# Fitting a helical minibinder to a lumazine synthase surface

A surface that mixes greasy and polar side chains poses a double problem: a binder must cover the hydrophobic groups while leaving the amides and charges among them with partners, or with water. This site on 6,7-dimethyl-8-ribityllumazine synthase 2 from Rhodopseudomonas palustris is such a surface, built mainly from helices and a short stretch of strand.

Target sequence: MSLPMTETVTDPAETAPPTAERSYPRFAKPQRVAFVQSSWHRDVVAGCWESFVREIVERGIVASQVDLFEVPGSFEIPLHVQMLAKTRRYTAIVAAGLVVDDGLTGFVAQTVIQALMDVQLKTEVPVFSAVATPHSFERGSPNTEHFRQHFATKGADVAHACADTLLSLERLRGQVAAGIV

Starting binder, 66 residues: MMSEDNRIKFMLLKQAYRQIYAANSDNPDLSDDEKAEKALEIVYDMYKRNIGDDMSFEEFRKFILQ

Every structure and binding effect described here is predicted by computation rather than measured.

The binder's first helix runs past target Leu172, Glu124, Met117 and Phe128, while its second meets Gln114, Asp118 and Leu121. All target residues discussed are numbered above 100, so lower numbers belong to the binder. Each design applies swaps to the parent sequence, meaning the best sequence so far.

## Arg7Leu and Lys38Tyr

With Arg7Leu and Lys38Tyr applied, binding is predicted to be enhanced. In the first helix, Leu7 rests against target Leu172 as arginine did, but without a charge. In the second, Lys38 had no lasting partner, whereas Tyr38 hydrogen-bonds to target Gln114. Binder Glu4 also gains a salt bridge to Arg173. Either swap could supply the benefit, and both enter the parent sequence.

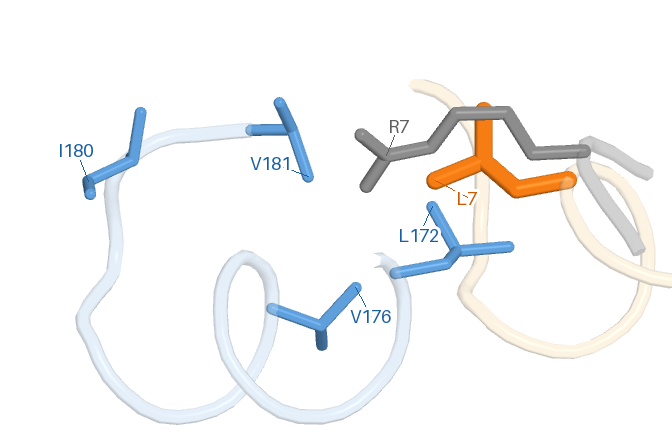
Arg7Leu near target Leu172, Val176 and Val181, with the old side chain gray, the new one orange and the target residues blue. These views use one predicted model apiece and draw its polar contacts as dashes; the description keeps to bonds found in a majority of the models.

## Asp5Tyr and Met46Ile

After Asp5Tyr and Met46Ile, the binder is expected to hold the target more loosely than the parent sequence does. Tyr5 removes a negative charge beside target Glu124, which ought to help. However, Met46 in the second helix spanned Gln114, Met117 and Leu121, and the shorter, branched isoleucine reaches only Leu121. That loss may outweigh any electrostatic relief. Neither swap is kept.

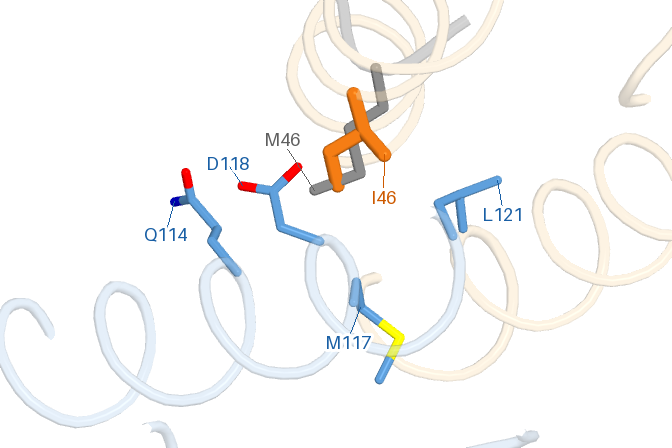
Met46Ile beside target Gln114, Met117, Asp118 and Leu121.

## Leu12Met and Gln15His

For the design carrying Leu12Met and Gln15His, the computed verdict is strongly destabilizing for binding. Midway along the first helix, Met12 retains leucine's contacts with target Gln120, Glu124 and Pro126 and adds Val125. His15 hydrogen-bonds to the Val127 backbone, where glutamine only grazed the target. Although binder Met11 loses Leu172, the contacts do not explain so large a decline. The parent sequence stands.

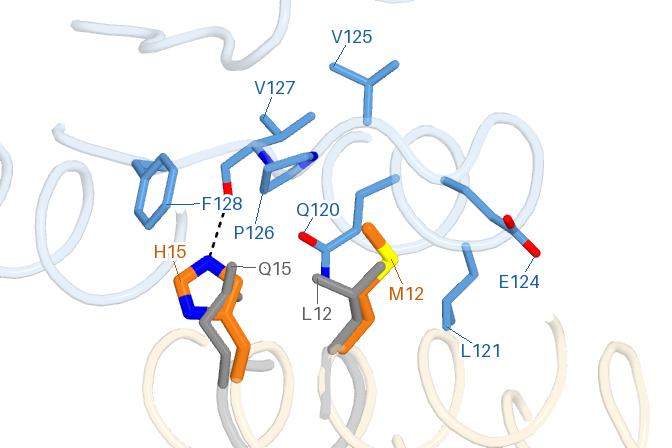
Leu12Met and Gln15His with target Gln120 and the stretch from Glu124 to Phe128.

## Leu13Phe and Ala16Asp

Within the binder, Leu13Phe and Ala16Asp together sharply decrease predicted affinity. Phe13 meets target Leu121 as leucine did. Asp16 hydrogen-bonds to Gln120, but the backbone hydrogen bond between binder Leu12 and that residue disappears. A carboxylate against hydrophobic Met117 is also probably costly to strip of water. Both swaps are discarded.

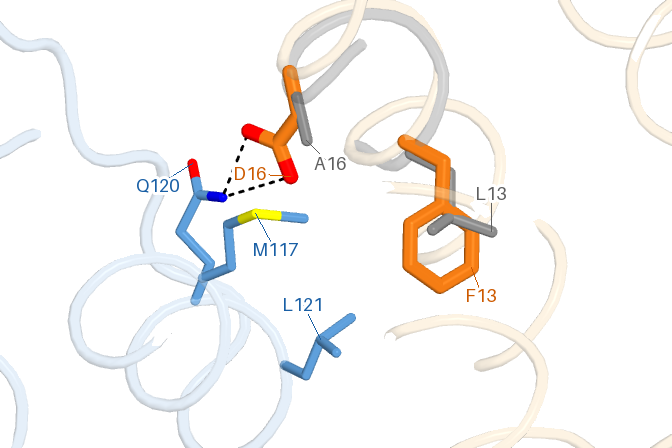
Ala16Asp and Leu13Phe opposite target Met117, Gln120 and Leu121.

## Ser25Thr and Ile42Met

With Ser25Thr and Ile42Met applied, predicted binding is roughly maintained. Loop position 25 has no steady partner with either side chain, and Met42 lies against target Gln114 just as isoleucine did. These conservative swaps appear to offer the target nothing new, and the parent sequence is retained.

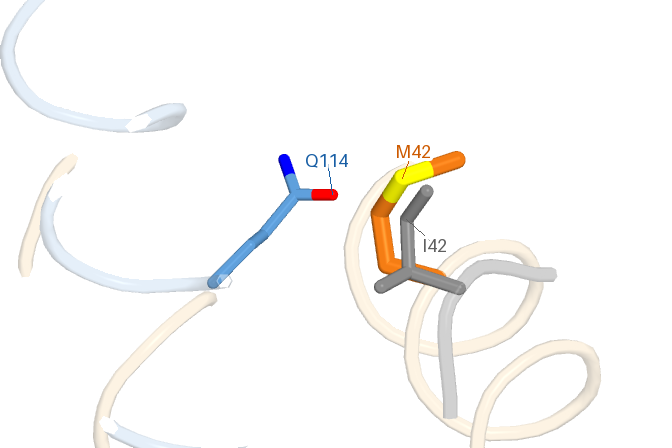
Ile42Met beside target Gln114.

## Asp5Pro and Leu12Thr

After Asp5Pro and Leu12Thr, the modelled binder holds on far more loosely than the parent sequence does. Pro5 gives up contact with target Glu124. The smaller Thr12 touches Gln120 and Leu121, but loses Glu124, Pro126 and the backbone hydrogen bond to Gln120. Proline and threonine can also unsettle a helix, which may compound the lost packing. Neither is carried forward.

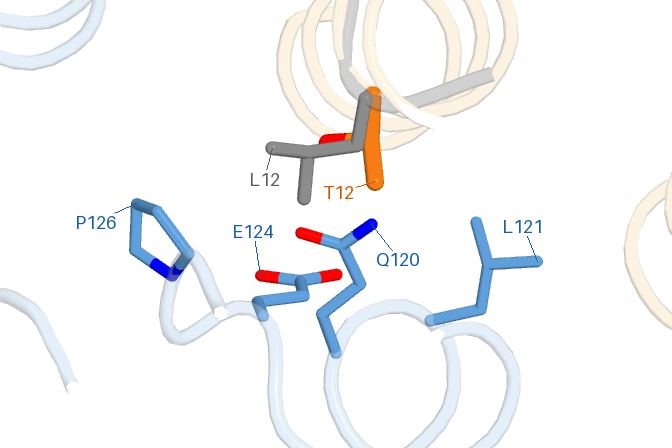
Leu12Thr among target Gln120, Leu121, Glu124 and Pro126.

## Leu13Phe and Ile20Trp

The design with Leu13Phe and Ile20Trp is predicted to be strongly destabilizing for binding. Phe13 stays on target Leu121, while Trp20 extends beyond isoleucine's partner, Met117, to Gln110, Ile113 and Gln114. Meanwhile, binder Leu12 and Asn24 lose their hydrogen bonds to Gln120 and Gln110, respectively. The bulky rings may shift the first helix, so broader contact need not mean a better fit. The pair is dropped.

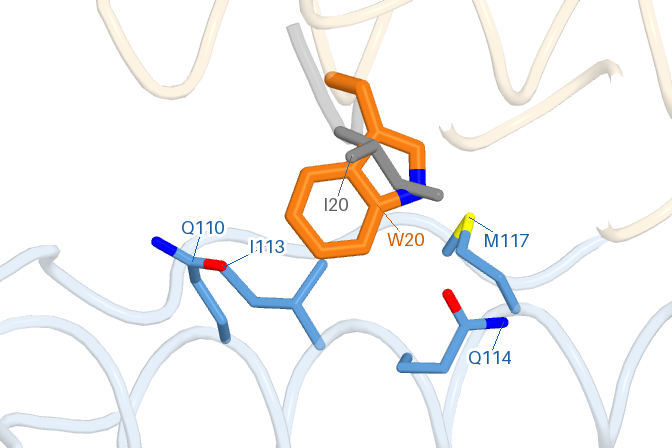
Ile20Trp with target Gln110, Ile113, Gln114 and Met117.

## Ala23Gly and Asn50His

The Ala23Gly and Asn50His swaps increase the binder's predicted affinity. Position 23 only brushes the target before and after. In the second helix, Asn50 touched just target Leu121, whereas His50 also lies against Lys122 and hydrogen-bonds to Asp118. Binder Gln15 gains a hydrogen bond to the Val127 backbone as well.

Histidine offers a flat packing face and polar nitrogens, a plausible match for this mixed patch, although its effect is not isolated. Both swaps join the parent sequence.

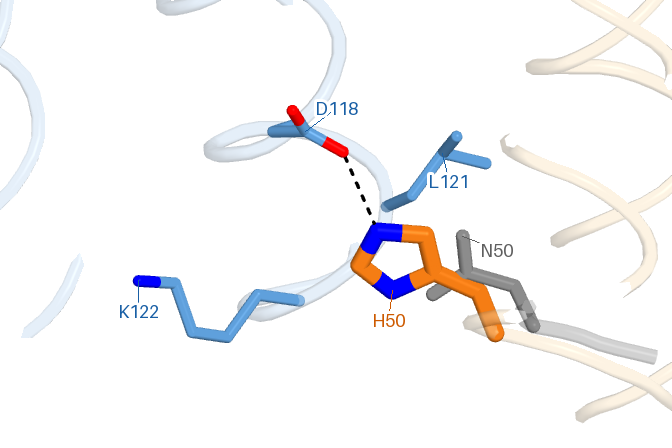
Asn50His beside target Asp118, Leu121 and Lys122.

## Leu12Asn and Gln19Trp

With Leu12Asn and Gln19Trp applied, binding is expected to be greatly reduced. No reliable bound arrangement emerges, so the new contacts are unknown. In the parent sequence, Leu12 sits against target Pro126, and Gln19 hydrogen-bonds to the backbone of Val127 and Ser129. Asparagine offers less hydrophobic surface, and tryptophan is unlikely to reproduce those amide bonds to the strand. Neither is adopted.

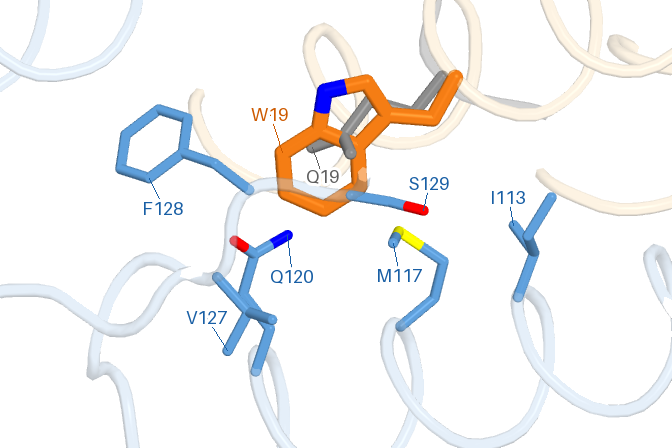
Gln19Trp with target Met117, Val127, Phe128 and Ser129.

## Ala16Gly and Ile42Leu

After Ala16Gly and Ile42Leu, the predicted grip is looser than that of the parent sequence. Leu42 preserves the contact with target Gln114. Gly16, lacking alanine's methyl group, scarcely reaches Met117, and nearby binder Gln19 and Ile20 also lose contacts. A small cavity or a more flexible helix could be responsible. The parent sequence is unchanged.

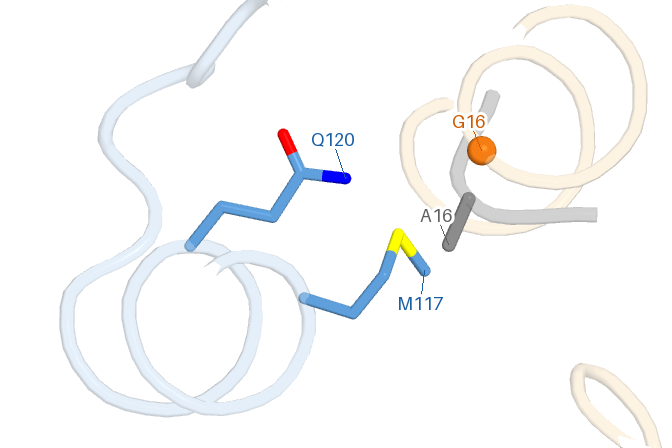
Ala16Gly opposite target Met117 and Gln120.

## Leu12Asn and Asp26His

For Leu12Asn with Asp26His, the computed verdict is strongly destabilizing for binding. Asn12 keeps the backbone hydrogen bond to target Gln120 but no longer covers Glu124 or Pro126. Loop residue 26 remains at the fringe near His135, and binder Asn24 loses its bond to Gln110. Lost nonpolar packing at position 12 is a likely contributor. Both swaps are set aside.

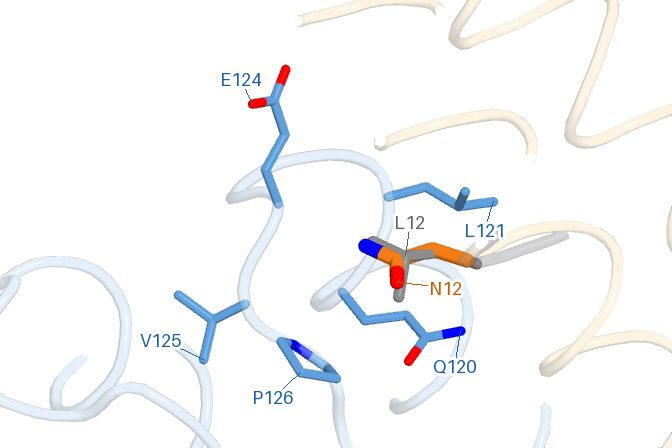
Leu12Asn among target Gln120, Glu124 and Pro126.

## Ile8Leu and Asn24Thr

Within the first helix, Ile8Leu and Asn24Thr decrease the modelled affinity. Leu8 keeps isoleucine's partners, target Glu124 and Leu169, but Thr24 fails to make asparagine's hydrogen bond to Gln110. The salt bridge from binder Glu4 and the strand contacts of Gln15 also vanish, suggesting that the helix seats differently. Neither swap is kept.

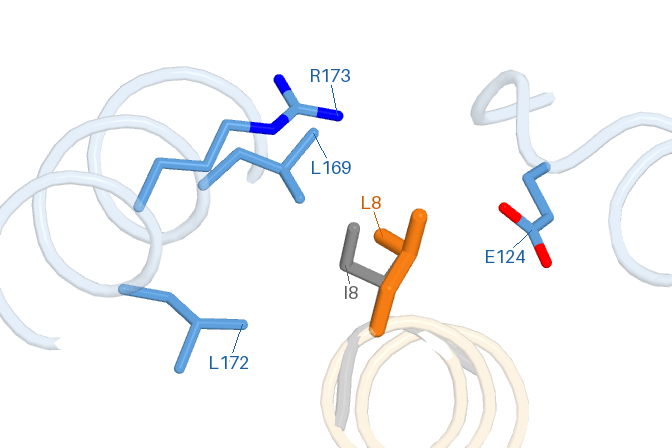
Ile8Leu near target Glu124, Leu169, Leu172 and Arg173.

## Leu13Phe and Asp26Thr

With Leu13Phe and Asp26Thr applied, predicted binding falls steeply. Phe13 again touches target Leu121, and Thr26 settles against Ser136, where aspartate only skimmed His135 and His150. Binder Tyr38, however, loses both Gln110 and Gln114. Phe13 has now fared badly with different companions, which suggests, without proving, that its ring is too bulky here. The parent sequence stays.

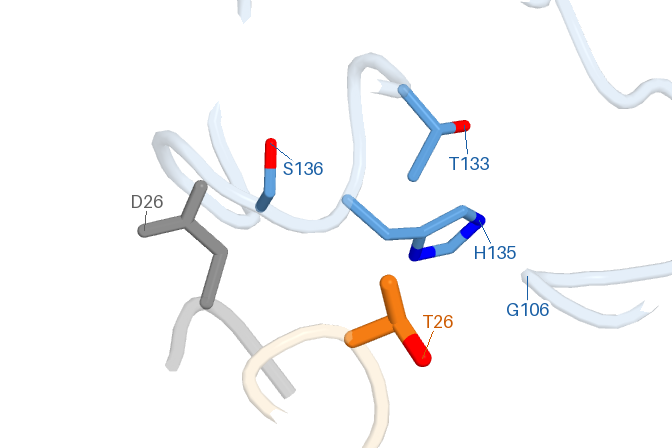
Asp26Thr near target His135 and Ser136, with the old binder superimposed on the new pose.

## Glu4Asn and Leu12Arg

After Glu4Asn and Leu12Arg, the binder is expected to hold on far more loosely than the parent sequence does. Its placement is too uncertain to assign contacts. Neutral Asn4 cannot replace the salt bridge to target Arg173, and Arg12 brings a long, charged chain to leucine's seat by Pro126. Either could be harmful, even with acidic Glu124 nearby. Both are rejected.

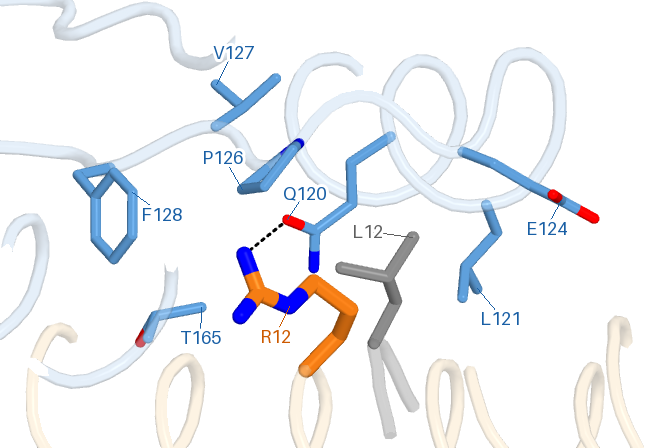
Leu12Arg with target Gln120, Glu124, Pro126 and Phe128.

## Ile8Arg and Lys9Asn

The design combining Ile8Arg and Lys9Asn is computed to be destabilizing for binding. Arg8 still touches target Leu169, but trades packing against Glu124 for a hydrogen bond to its backbone. Asn9 remains beside Glu124 without lysine's complementary charge, and binder Gln19 loses Phe128. The new bond apparently does not repay these costs, and the pair is not retained.

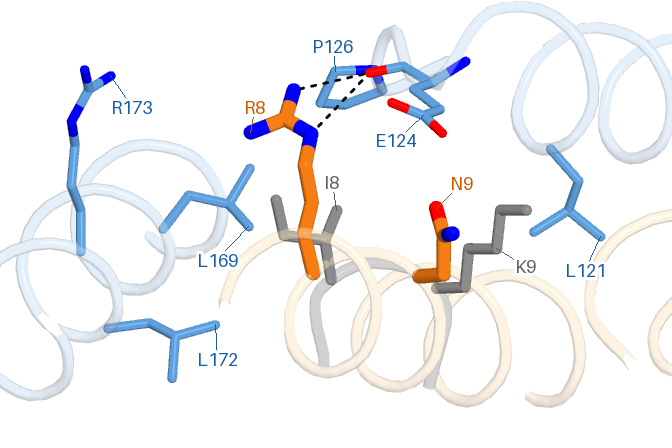
Ile8Arg and Lys9Asn near target Glu124 and Leu169.

## Leu7Phe and Ala16Val

Together, Leu7Phe and Ala16Val greatly decrease the binder's predicted affinity. Phe7 reaches beyond target Leu172 to Val176 and Val181, and Val16 touches Gln120 as well as Met117. Yet binder Glu4 loses its salt bridge, and Leu12 and Gln15 lose hydrogen bonds to Gln120 and Val127, respectively. The added bulk may hold the helix away from its polar partners. Neither swap goes forward.

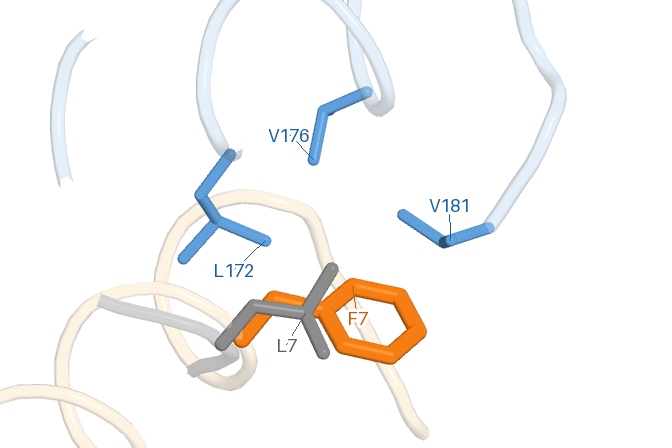
Leu7Phe beside target Leu172, Val176 and Val181.

## Gln19Phe and Tyr38Lys

With Gln19Phe and Tyr38Lys applied, binding is predicted to be reduced. Phe19 still lies against target Met117 and Phe128, but its ring cannot make glutamine's hydrogen bonds to the strand backbone. Restoring Lys38 forfeits tyrosine's contacts with Gln110 and Gln114. Both losses plausibly matter, and the parent sequence is retained.

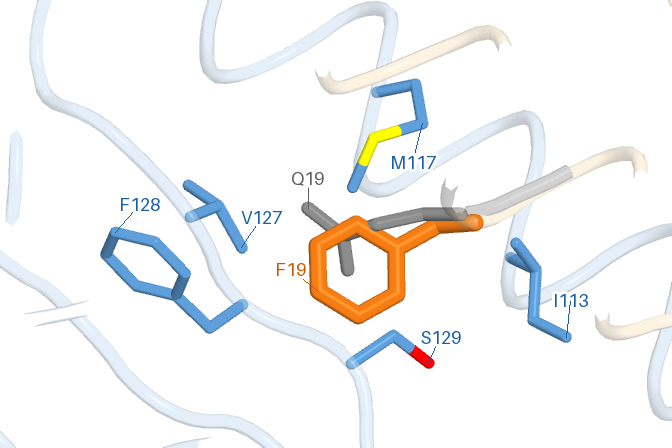
Gln19Phe with target Met117, Val127, Phe128 and Ser129.

## The resulting binder and what the target favors

The best design carries Arg7Leu, Ala23Gly, Lys38Tyr and Asn50His. It is predicted to bind far better than the starting sequence, and its interface is modelled with confidence.

Final sequence: MMSEDNLIKFMLLKQAYRQIYAGNSDNPDLSDDEKAEYALEIVYDMYKRHIGDDMSFEEFRKFILQ

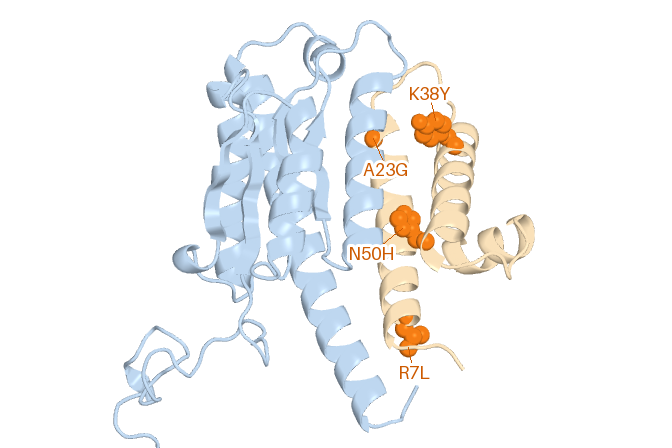
The final complex, with the target pale blue, the binder pale orange and the side chains that differ from the start as orange spheres.

Because the swaps come in pairs, preferences at single positions remain inferences. In the binder's first helix, the predictions favor a closely fitted nonpolar center: Leu12 against target Gln120, Glu124 and Pro126, Leu13 against Leu121, and small Ala16 with Ile20 against Met117. Leu7, Ile8 and Met11 extend this face over Leu169 and Leu172. Around it, the favored residues are polar, with Gln15 and Gln19 bonding to the target's strand backbone, Asn24 to Gln110, and Glu4 pairing with Arg173.

In the second helix, the predictions favor rings that both pack and hydrogen-bond, namely Tyr38 at target Gln110 and Gln114, and His50 at Asp118, Leu121 and Lys122. Flexible Met46 spans the surface between them, Arg49 pairs with Asp118, and position 42 accepts isoleucine or methionine.

The predictions argue against replacing Leu12, putting aromatic bulk at positions 13, 19 or 20, or changing the size or charge of Ala16. They favor added contact where the existing hydrogen bonds and close packing survive.